Side-chain changes in a minibinder for a bacterial glyoxalase-family protein

The target is a bacterial glyoxalase/fosfomycin resistance/dioxygenase domain-containing protein, possibly just one domain of it: MELGQFSVSLTVKDIAKSKAFYETLGFNAHPECGSIADKWLILQKDTTVIGLFEGMFESNILTFNPTDVRAIEKHLQDNGIAIDSPTKGDAGPTHCVLKDPDGNSIMFDQF

The starting design is an 80-residue minibinder: GEEEEKEEEEKEIIFIGAQHLIEYIRMLYQGKQNEPGVSPEALAEVFKKMLEAEGIKDIEKAVKDFEKRLKRVKKYVLSQ

Computed backbone of the complex, before any changes:
């Protein structure tokens, strides 16, 4: 079962400080993807992509971009795993969101 | 209230858009080595459909702004 490309979206207290921190590790902010003033950014280093968000979420979010989120959702449900926000419709772009056992948010987002 | 609901919708629009931008950026880098991927117009349509499925109203400006951002991101990535 293919989960797709992974990224994490971090809730941060001070996005300017967080940006500077990740830049010391070699991340670069995409200039057309948010700003400090907009309180969100997309940072990338090689194949690693991190979203930074100030004041939008209470917990960090693990995001995957699968080609078939509905199959993943069905598999999770077949194994007794609850889905907090289910897919919508029978076809086309959609996503689902669930919690892991520790309360971290996981999003499967299909184009 | 209504203001809290609007703020939550705006956050959802931003977050979904950012996730789509992340994947679009990956497609662009892959396309520089192979063949071009999906267009900004097609991705803006995907974004629109997802916001509609979430029941978010008055999205025309957000979708238009997102398409413009995709075009700017494409230009930036291809200039690298």
């Amino acid at each position: 079962m293919e989960l797709g490309q992974f990224s994490v979206s971090l809730t941060v207290k001070d996005i300017a400080k967080s940006k500077a921190f990740y830049e010391t590790l070699g991340f670069n902010a995409h200039p057309e993807c948010g700003s400090i003033a907009d309180k969100w950014l997309i940072l990338q280093k090689d194949t690693t992509v991190i979203g930074l968000f100030e004041g939008m979420f209470e917990s960090n979010i693990l995001t995957f971009n699968p080609t078939d989120v509905r199959a993943i959702e069905k598999h999770l449900q077949d194994n007794g795993i609850a889905i907090d926000s289910p897919t919508k419709g029978d076809a086309g772009p959609t996503h689902c969101v669930l919690k892991d056992p520790d309360g971290n948010s996981i999003m499967f987002d299909q184009f | 209230g209504e203001e809290e609901e609007k703020e939550e919708e705006e956050k959802e629009i931003i977050f979904i858009g950012a996730q789509h931008l992340i994947e679009y950026i990956r497609m662009l880098y892959q396309g520089k080595q192979n063949e071009p991927g999906v267009s900004p117009e097609a991705l803006a349509e995907v974004f629109k459909k997802m916001l509609e499925a979430e029941g978010i109203k008055d999205i025309e400006k957000a979708v238009k702004d997102f398409e413009k951002r995709l075009k700017r991101v494409k230009k930036y990535v291809l200039s690298q």

The site is mostly beta strands, bordered by loops. The binder's first helix lies across the strands, meeting the target's Trp40, Ile42, Val49 and Phe53. Its second helix reaches target Lys88, Pro93 and Phe111, and its third sits by the target loop holding Pro31 and Glu32.

All structures and outcomes here are computational predictions, with no assay behind them. Each step makes one change to the working design, the best variant so far, and is compared with it.

What happens when the binder's first helix takes the change His20 to Ile? The modelled interface improves, and this becomes the working design. Histidine hydrogen bonds to target Asp109 and rests against target Phe111; isoleucine keeps only the Phe111 contact. A nonpolar neighbour may suit that aromatic ring well enough to outweigh the lost bond. Elsewhere, binder Phe15 reaches target Met56 and binder Lys49 reaches target Pro93, while binder Met27 and Leu43 lose touch with Phe111.

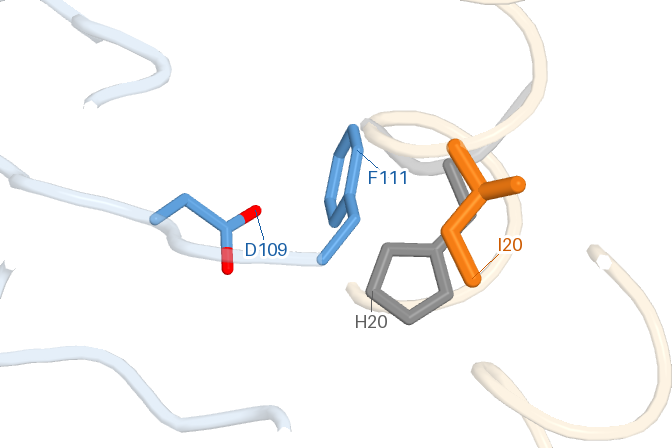
His20 to Ile, with the old side chain in gray, the new one in orange, and target Asp109 and Phe111 in blue. Here and below, any dashes link polar atoms that lie close in one sampled model; only those that persist from model to model count as bonds in the text.

How does Lys11 to Arg, earlier in the same helix, fare? Predicted binding is about the same, so lysine stays. Both long, positive side chains lie against target Met56, but arginine lacks lysine's hydrogen bond to the backbone of target Gly55. That bond seems to contribute little.

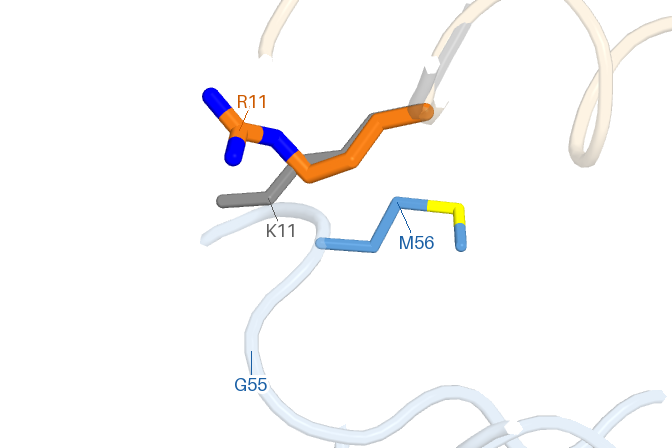
Lys11 to Arg, beside target Gly55 and Met56.

What does Glu54 to Asp do in the binder's second helix? It is expected to neither help nor hurt, and is not kept. Aspartate is one carbon shorter but carries the same negative charge. It gives up glutamate's packing against target Lys88 while preserving the salt bridge to it.

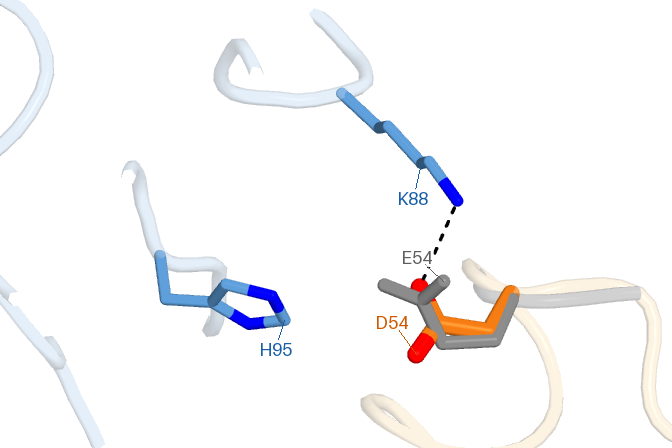
Glu54 to Asp, with target Lys88 and His95.

What about Ile22 to Trp, in the first helix? This is predicted to destabilize the complex greatly, and isoleucine stays. Isoleucine nestles against target Ile42 and Val49. Tryptophan touches both, spreads to target Ser7, Val8, Ser9, Ile50 and Gly51, and hydrogen bonds to the Val49 backbone. Yet binder Phe15 loses target Met56, and binder Met50 loses target Thr94. The large ring probably crowds the strands and disturbs how the binder sits, so touching more residues need not mean fitting better.

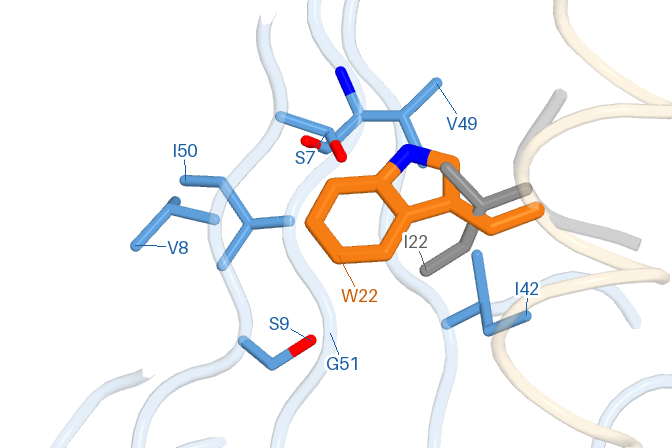
Ile22 to Trp, among target residues including Ser7, Ser9, Ile42 and Val49.

How does the binder respond to Arg69 to Gln, in its third helix? The modelled interface holds steady, and the working design keeps arginine. Glutamine makes the same hydrogen bond to the backbone of target Glu32, suggesting that a positive charge is dispensable here despite the acidic neighbour.

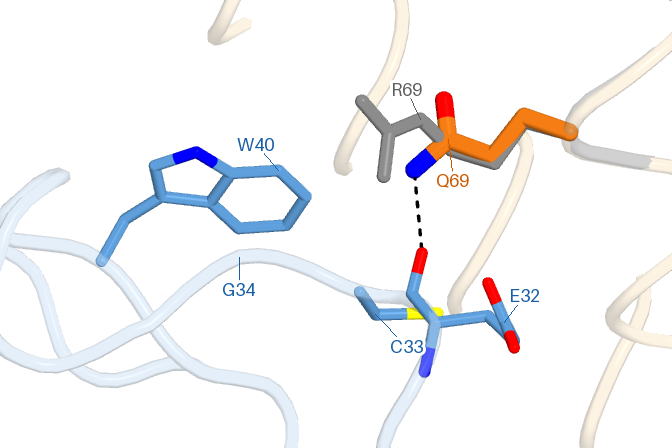
Arg69 to Gln, with target Glu32, Cys33, Gly34 and Trp40.

And Arg69 to Tyr? This variant is expected to be a weaker binder and is set aside. Tyrosine retains the bond to the target's Glu32 backbone, presses against that residue and adds a bond to the backbone of target Gly34. Binder Gln19 also meets target Met107. These gains do not explain the result, though a rigid ring may adapt to the loop less easily than a flexible chain.

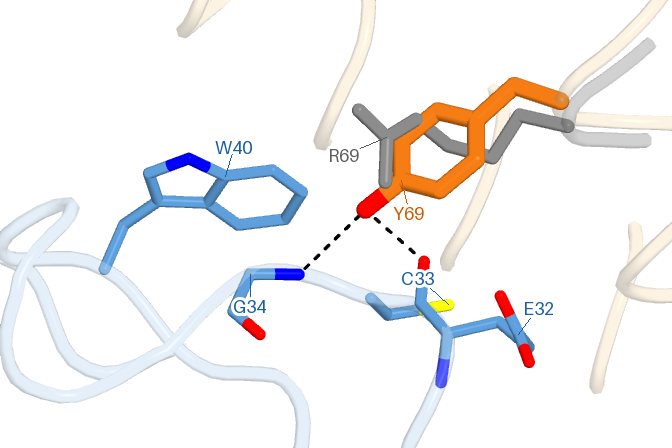
Arg69 to Tyr, with target Glu32, Cys33, Gly34 and Trp40.

What comes of Ile14 to Trp, in the first helix? The modelled interface deteriorates sharply, so isoleucine remains. Isoleucine touches both target Trp40 and Met56, whereas tryptophan touches only Trp40. A compact, branched side chain probably fits that pair better. New contacts from binder Gln19, Tyr29 and Gln30 to target Met107, Gln44 and Thr47, respectively, do not compensate.

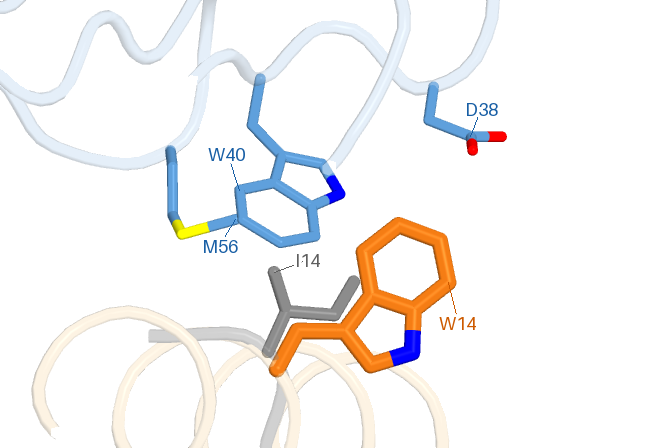
Ile14 to Trp, near target Asp38, Trp40 and Met56.

What is the effect of Tyr76 to Phe, in the third helix? Predicted stability is essentially unchanged, and tyrosine stays. Either ring rests on target His30 and Pro31, so tyrosine's hydroxyl appears to add little.

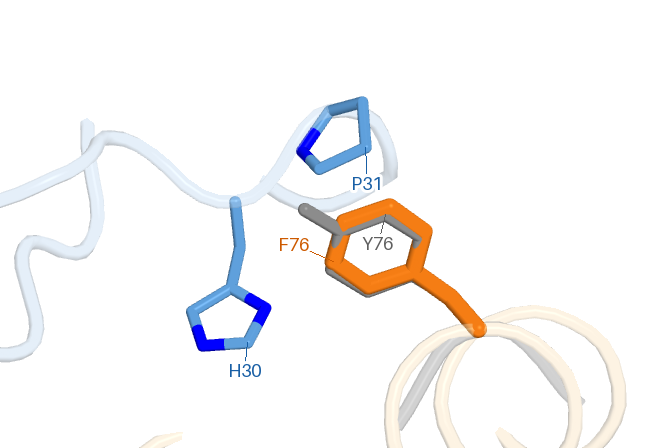
Tyr76 to Phe, beside target His30 and Pro31.

Where does Arg26 to Gln, in the first helix, lead? It is predicted to stabilize the complex and joins Ile20 in the working design. Both side chains lie against target Gln5 and hydrogen bond to the backbone of target Phe6. Glutamine drops arginine's hydrogen bond to Gln5 but gains contact with target Val49. Meanwhile, binder Glu23 settles against Gln5 and binder Gln30 hydrogen bonds to it. The shorter, neutral side chain may let this stretch of helix sit more snugly on the strand.

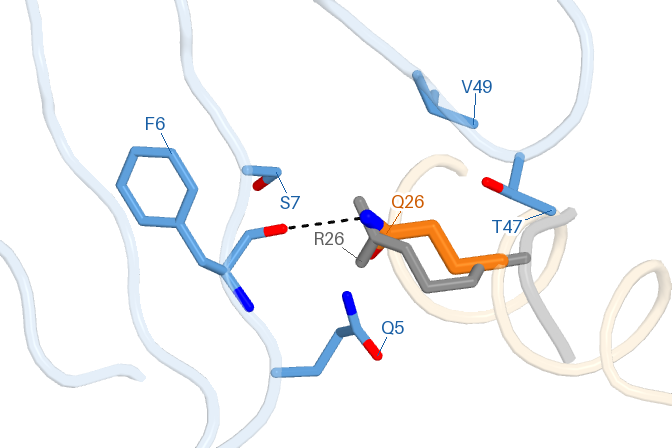
Arg26 to Gln, with target Gln5, Phe6, Ser7, Thr47 and Val49.

What if the first helix now takes Ile20 to Gln? That is expected to hurt, and isoleucine is retained. Glutamine still touches target Phe111 but, like histidine, is polar, which supports a preference for a nonpolar partner there. Binder Glu23 also leaves target Gln5 and hydrogen bonds to target Asn65, coming close to target Asp109, whose like charge may repel it. Binder Lys49 loses target Pro93, while binder Met27 regains Phe111.

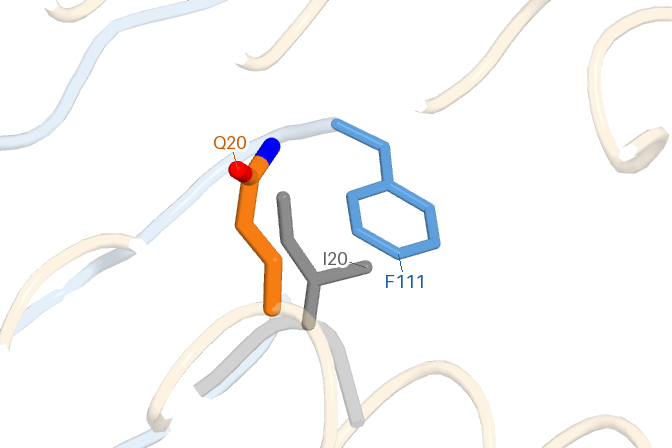
Ile20 to Gln, beside target Phe111.

How does Glu54 to Asp fare with Gln26 now in the binder? Predicted binding again stays level, and glutamate remains. Both acids form the salt bridge to target Lys88, whose flexible side chain can probably accommodate either length.

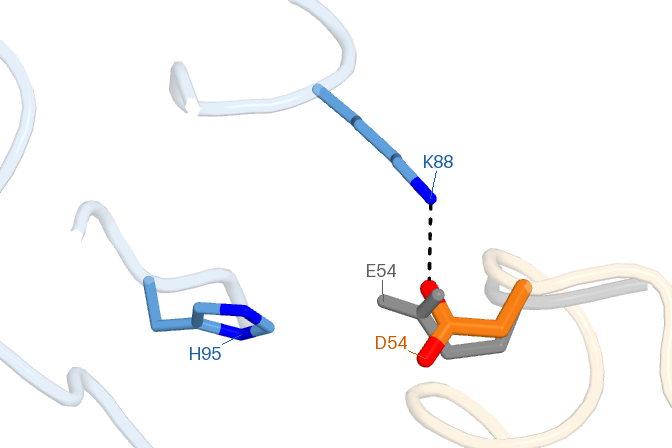
Glu54 to Asp, shown with target Lys88 and His95.

What does Lys11 to Met do in the first helix? The modelled interface is about as good as before, and lysine stays. Methionine keeps the contact with target Met56 and loses the hydrogen bond to the target's Gly55 backbone. Taken with the arginine variant, this suggests that neither that bond nor the charge is essential.

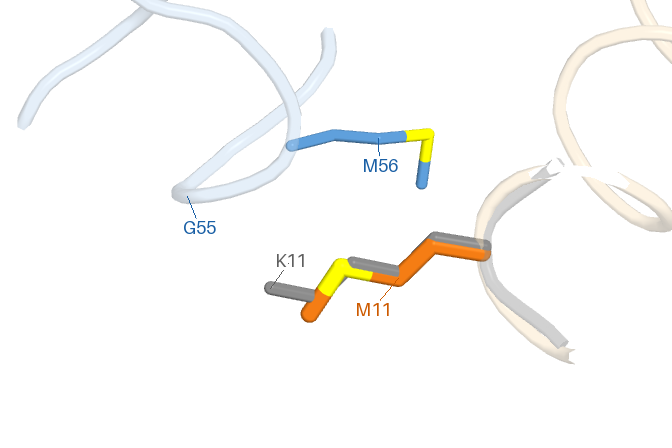
Lys11 to Met, beside target Gly55 and Met56.

What follows from Ala53 to Gly, in the second helix? It is expected to make little difference and is not carried forward. Alanine only grazes target Lys88, while glycine hydrogen bonds to it through its own backbone. Any benefit may be offset by glycine's poor tendency to form helices.

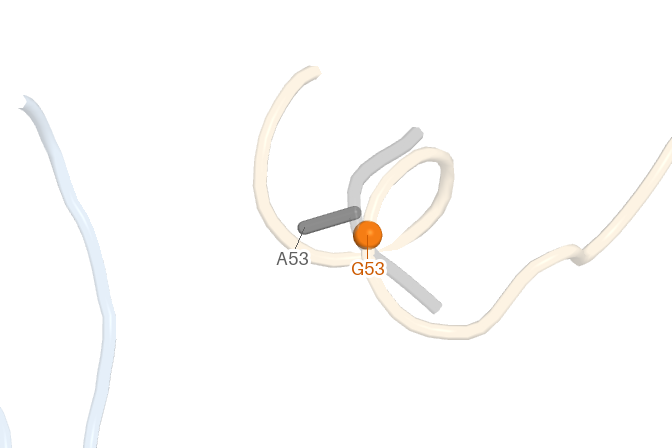
Ala53 to Gly, with no target residue near enough to be drawn.

How about Glu23 to Tyr, in the first helix? The variant is expected to be a stronger binder and becomes the working design. Tyrosine meets the same target residues as glutamate: Gln5, Asn65 and Phe111. Its ring plausibly covers them better, and the change removes a negative charge from the neighbourhood of target Asp109. Binder Ile25, Met27 and Arg69 also gain packing against target Val49, Gln5 and Glu32, respectively.

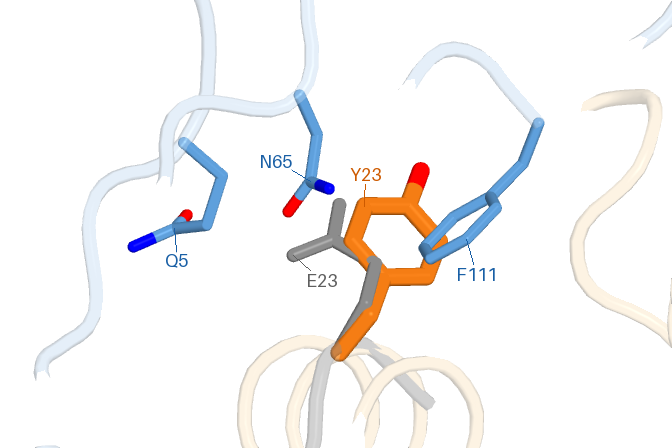
Glu23 to Tyr, with target Gln5, Asn65 and Phe111.

What happens with Arg69 to Lys, in the third helix? The complex is predicted to be about equally stable, so arginine stays. Lysine likewise leans on target Glu32 and hydrogen bonds to its backbone. As with glutamine, a flexible hydrogen-bond donor seems sufficient.

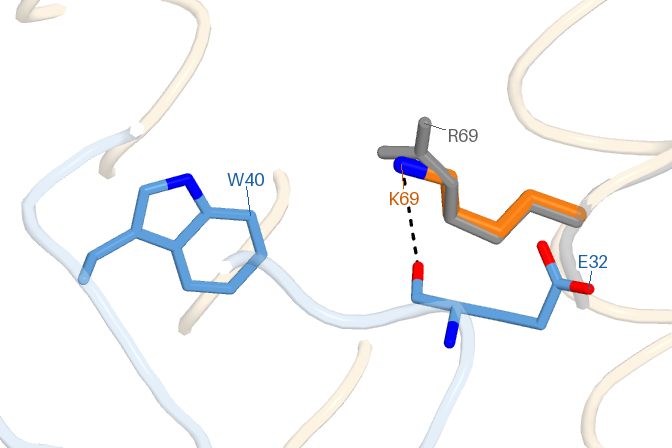
Arg69 to Lys, near target Glu32 and Trp40.

What does Leu21 to Pro bring to the first helix? The modelled interface deteriorates, and leucine is kept. Both residues touch target Cys33, which binder Arg69 now reaches too. However, binder Gln19 loses its hydrogen bond to target Thr63, and binder Phe15 and Ile25 part from target Met56 and Val49, respectively. Proline lacks the backbone hydrogen that helps hold a helix together, so losses on both sides of it suggest a distorted helix.

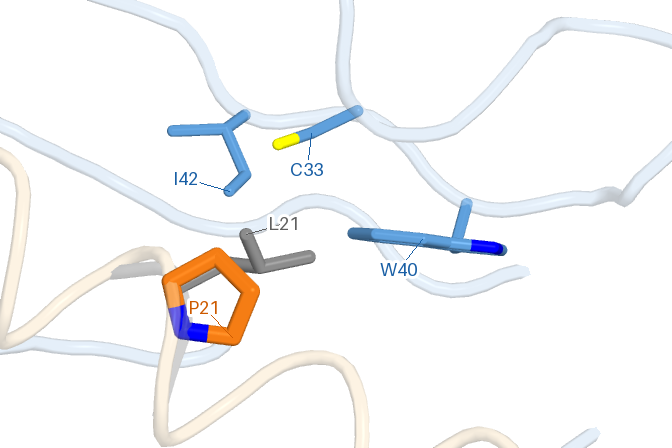
Leu21 to Pro, with target Cys33, Trp40 and Ile42.

The best design in the series combines His20 to Ile, Arg26 to Gln and Glu23 to Tyr. It is expected to be a much stronger binder than the start, and its interface is predicted with confidence.

Its sequence is: GEEEEKEEEEKEIIFIGAQILIYYIQMLYQGKQNEPGVSPEALAEVFKKMLEAEGIKDIEKAVKDFEKRLKRVKKYVLSQ

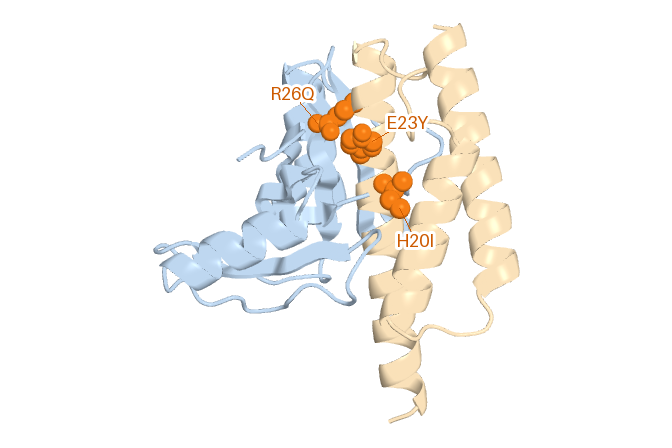
The whole final complex, with the target in pale blue, the binder in pale orange, and side chains that differ from the start as orange spheres.

For this target, the predictions favor an unbroken first helix carrying most of the interface. The binder's Ile14, Phe15, Ala18, Ile22 and Ile25 supply a nonpolar face for the target surface around Trp40, Ile42, Val49, Phe53 and Met56. Beside target Phe111, the favored binder residues are nonpolar Ile20 and aromatic Tyr23. Neutral polar side chains supply hydrogen bonds, from binder Gln19 to target Ser9 and Thr63, and from binder Gln26 to the target's Phe6 backbone.

The edges are predicted to be more forgiving. Binder position 11 accepts long side chains with or without positive charge, 54 either acid, 69 a flexible hydrogen-bond donor, and 76 either tyrosine or phenylalanine. The predictions argue against tryptophan at binder positions 14 and 22 above all, and also against polar residues at 20, proline at 21 and tyrosine at 69.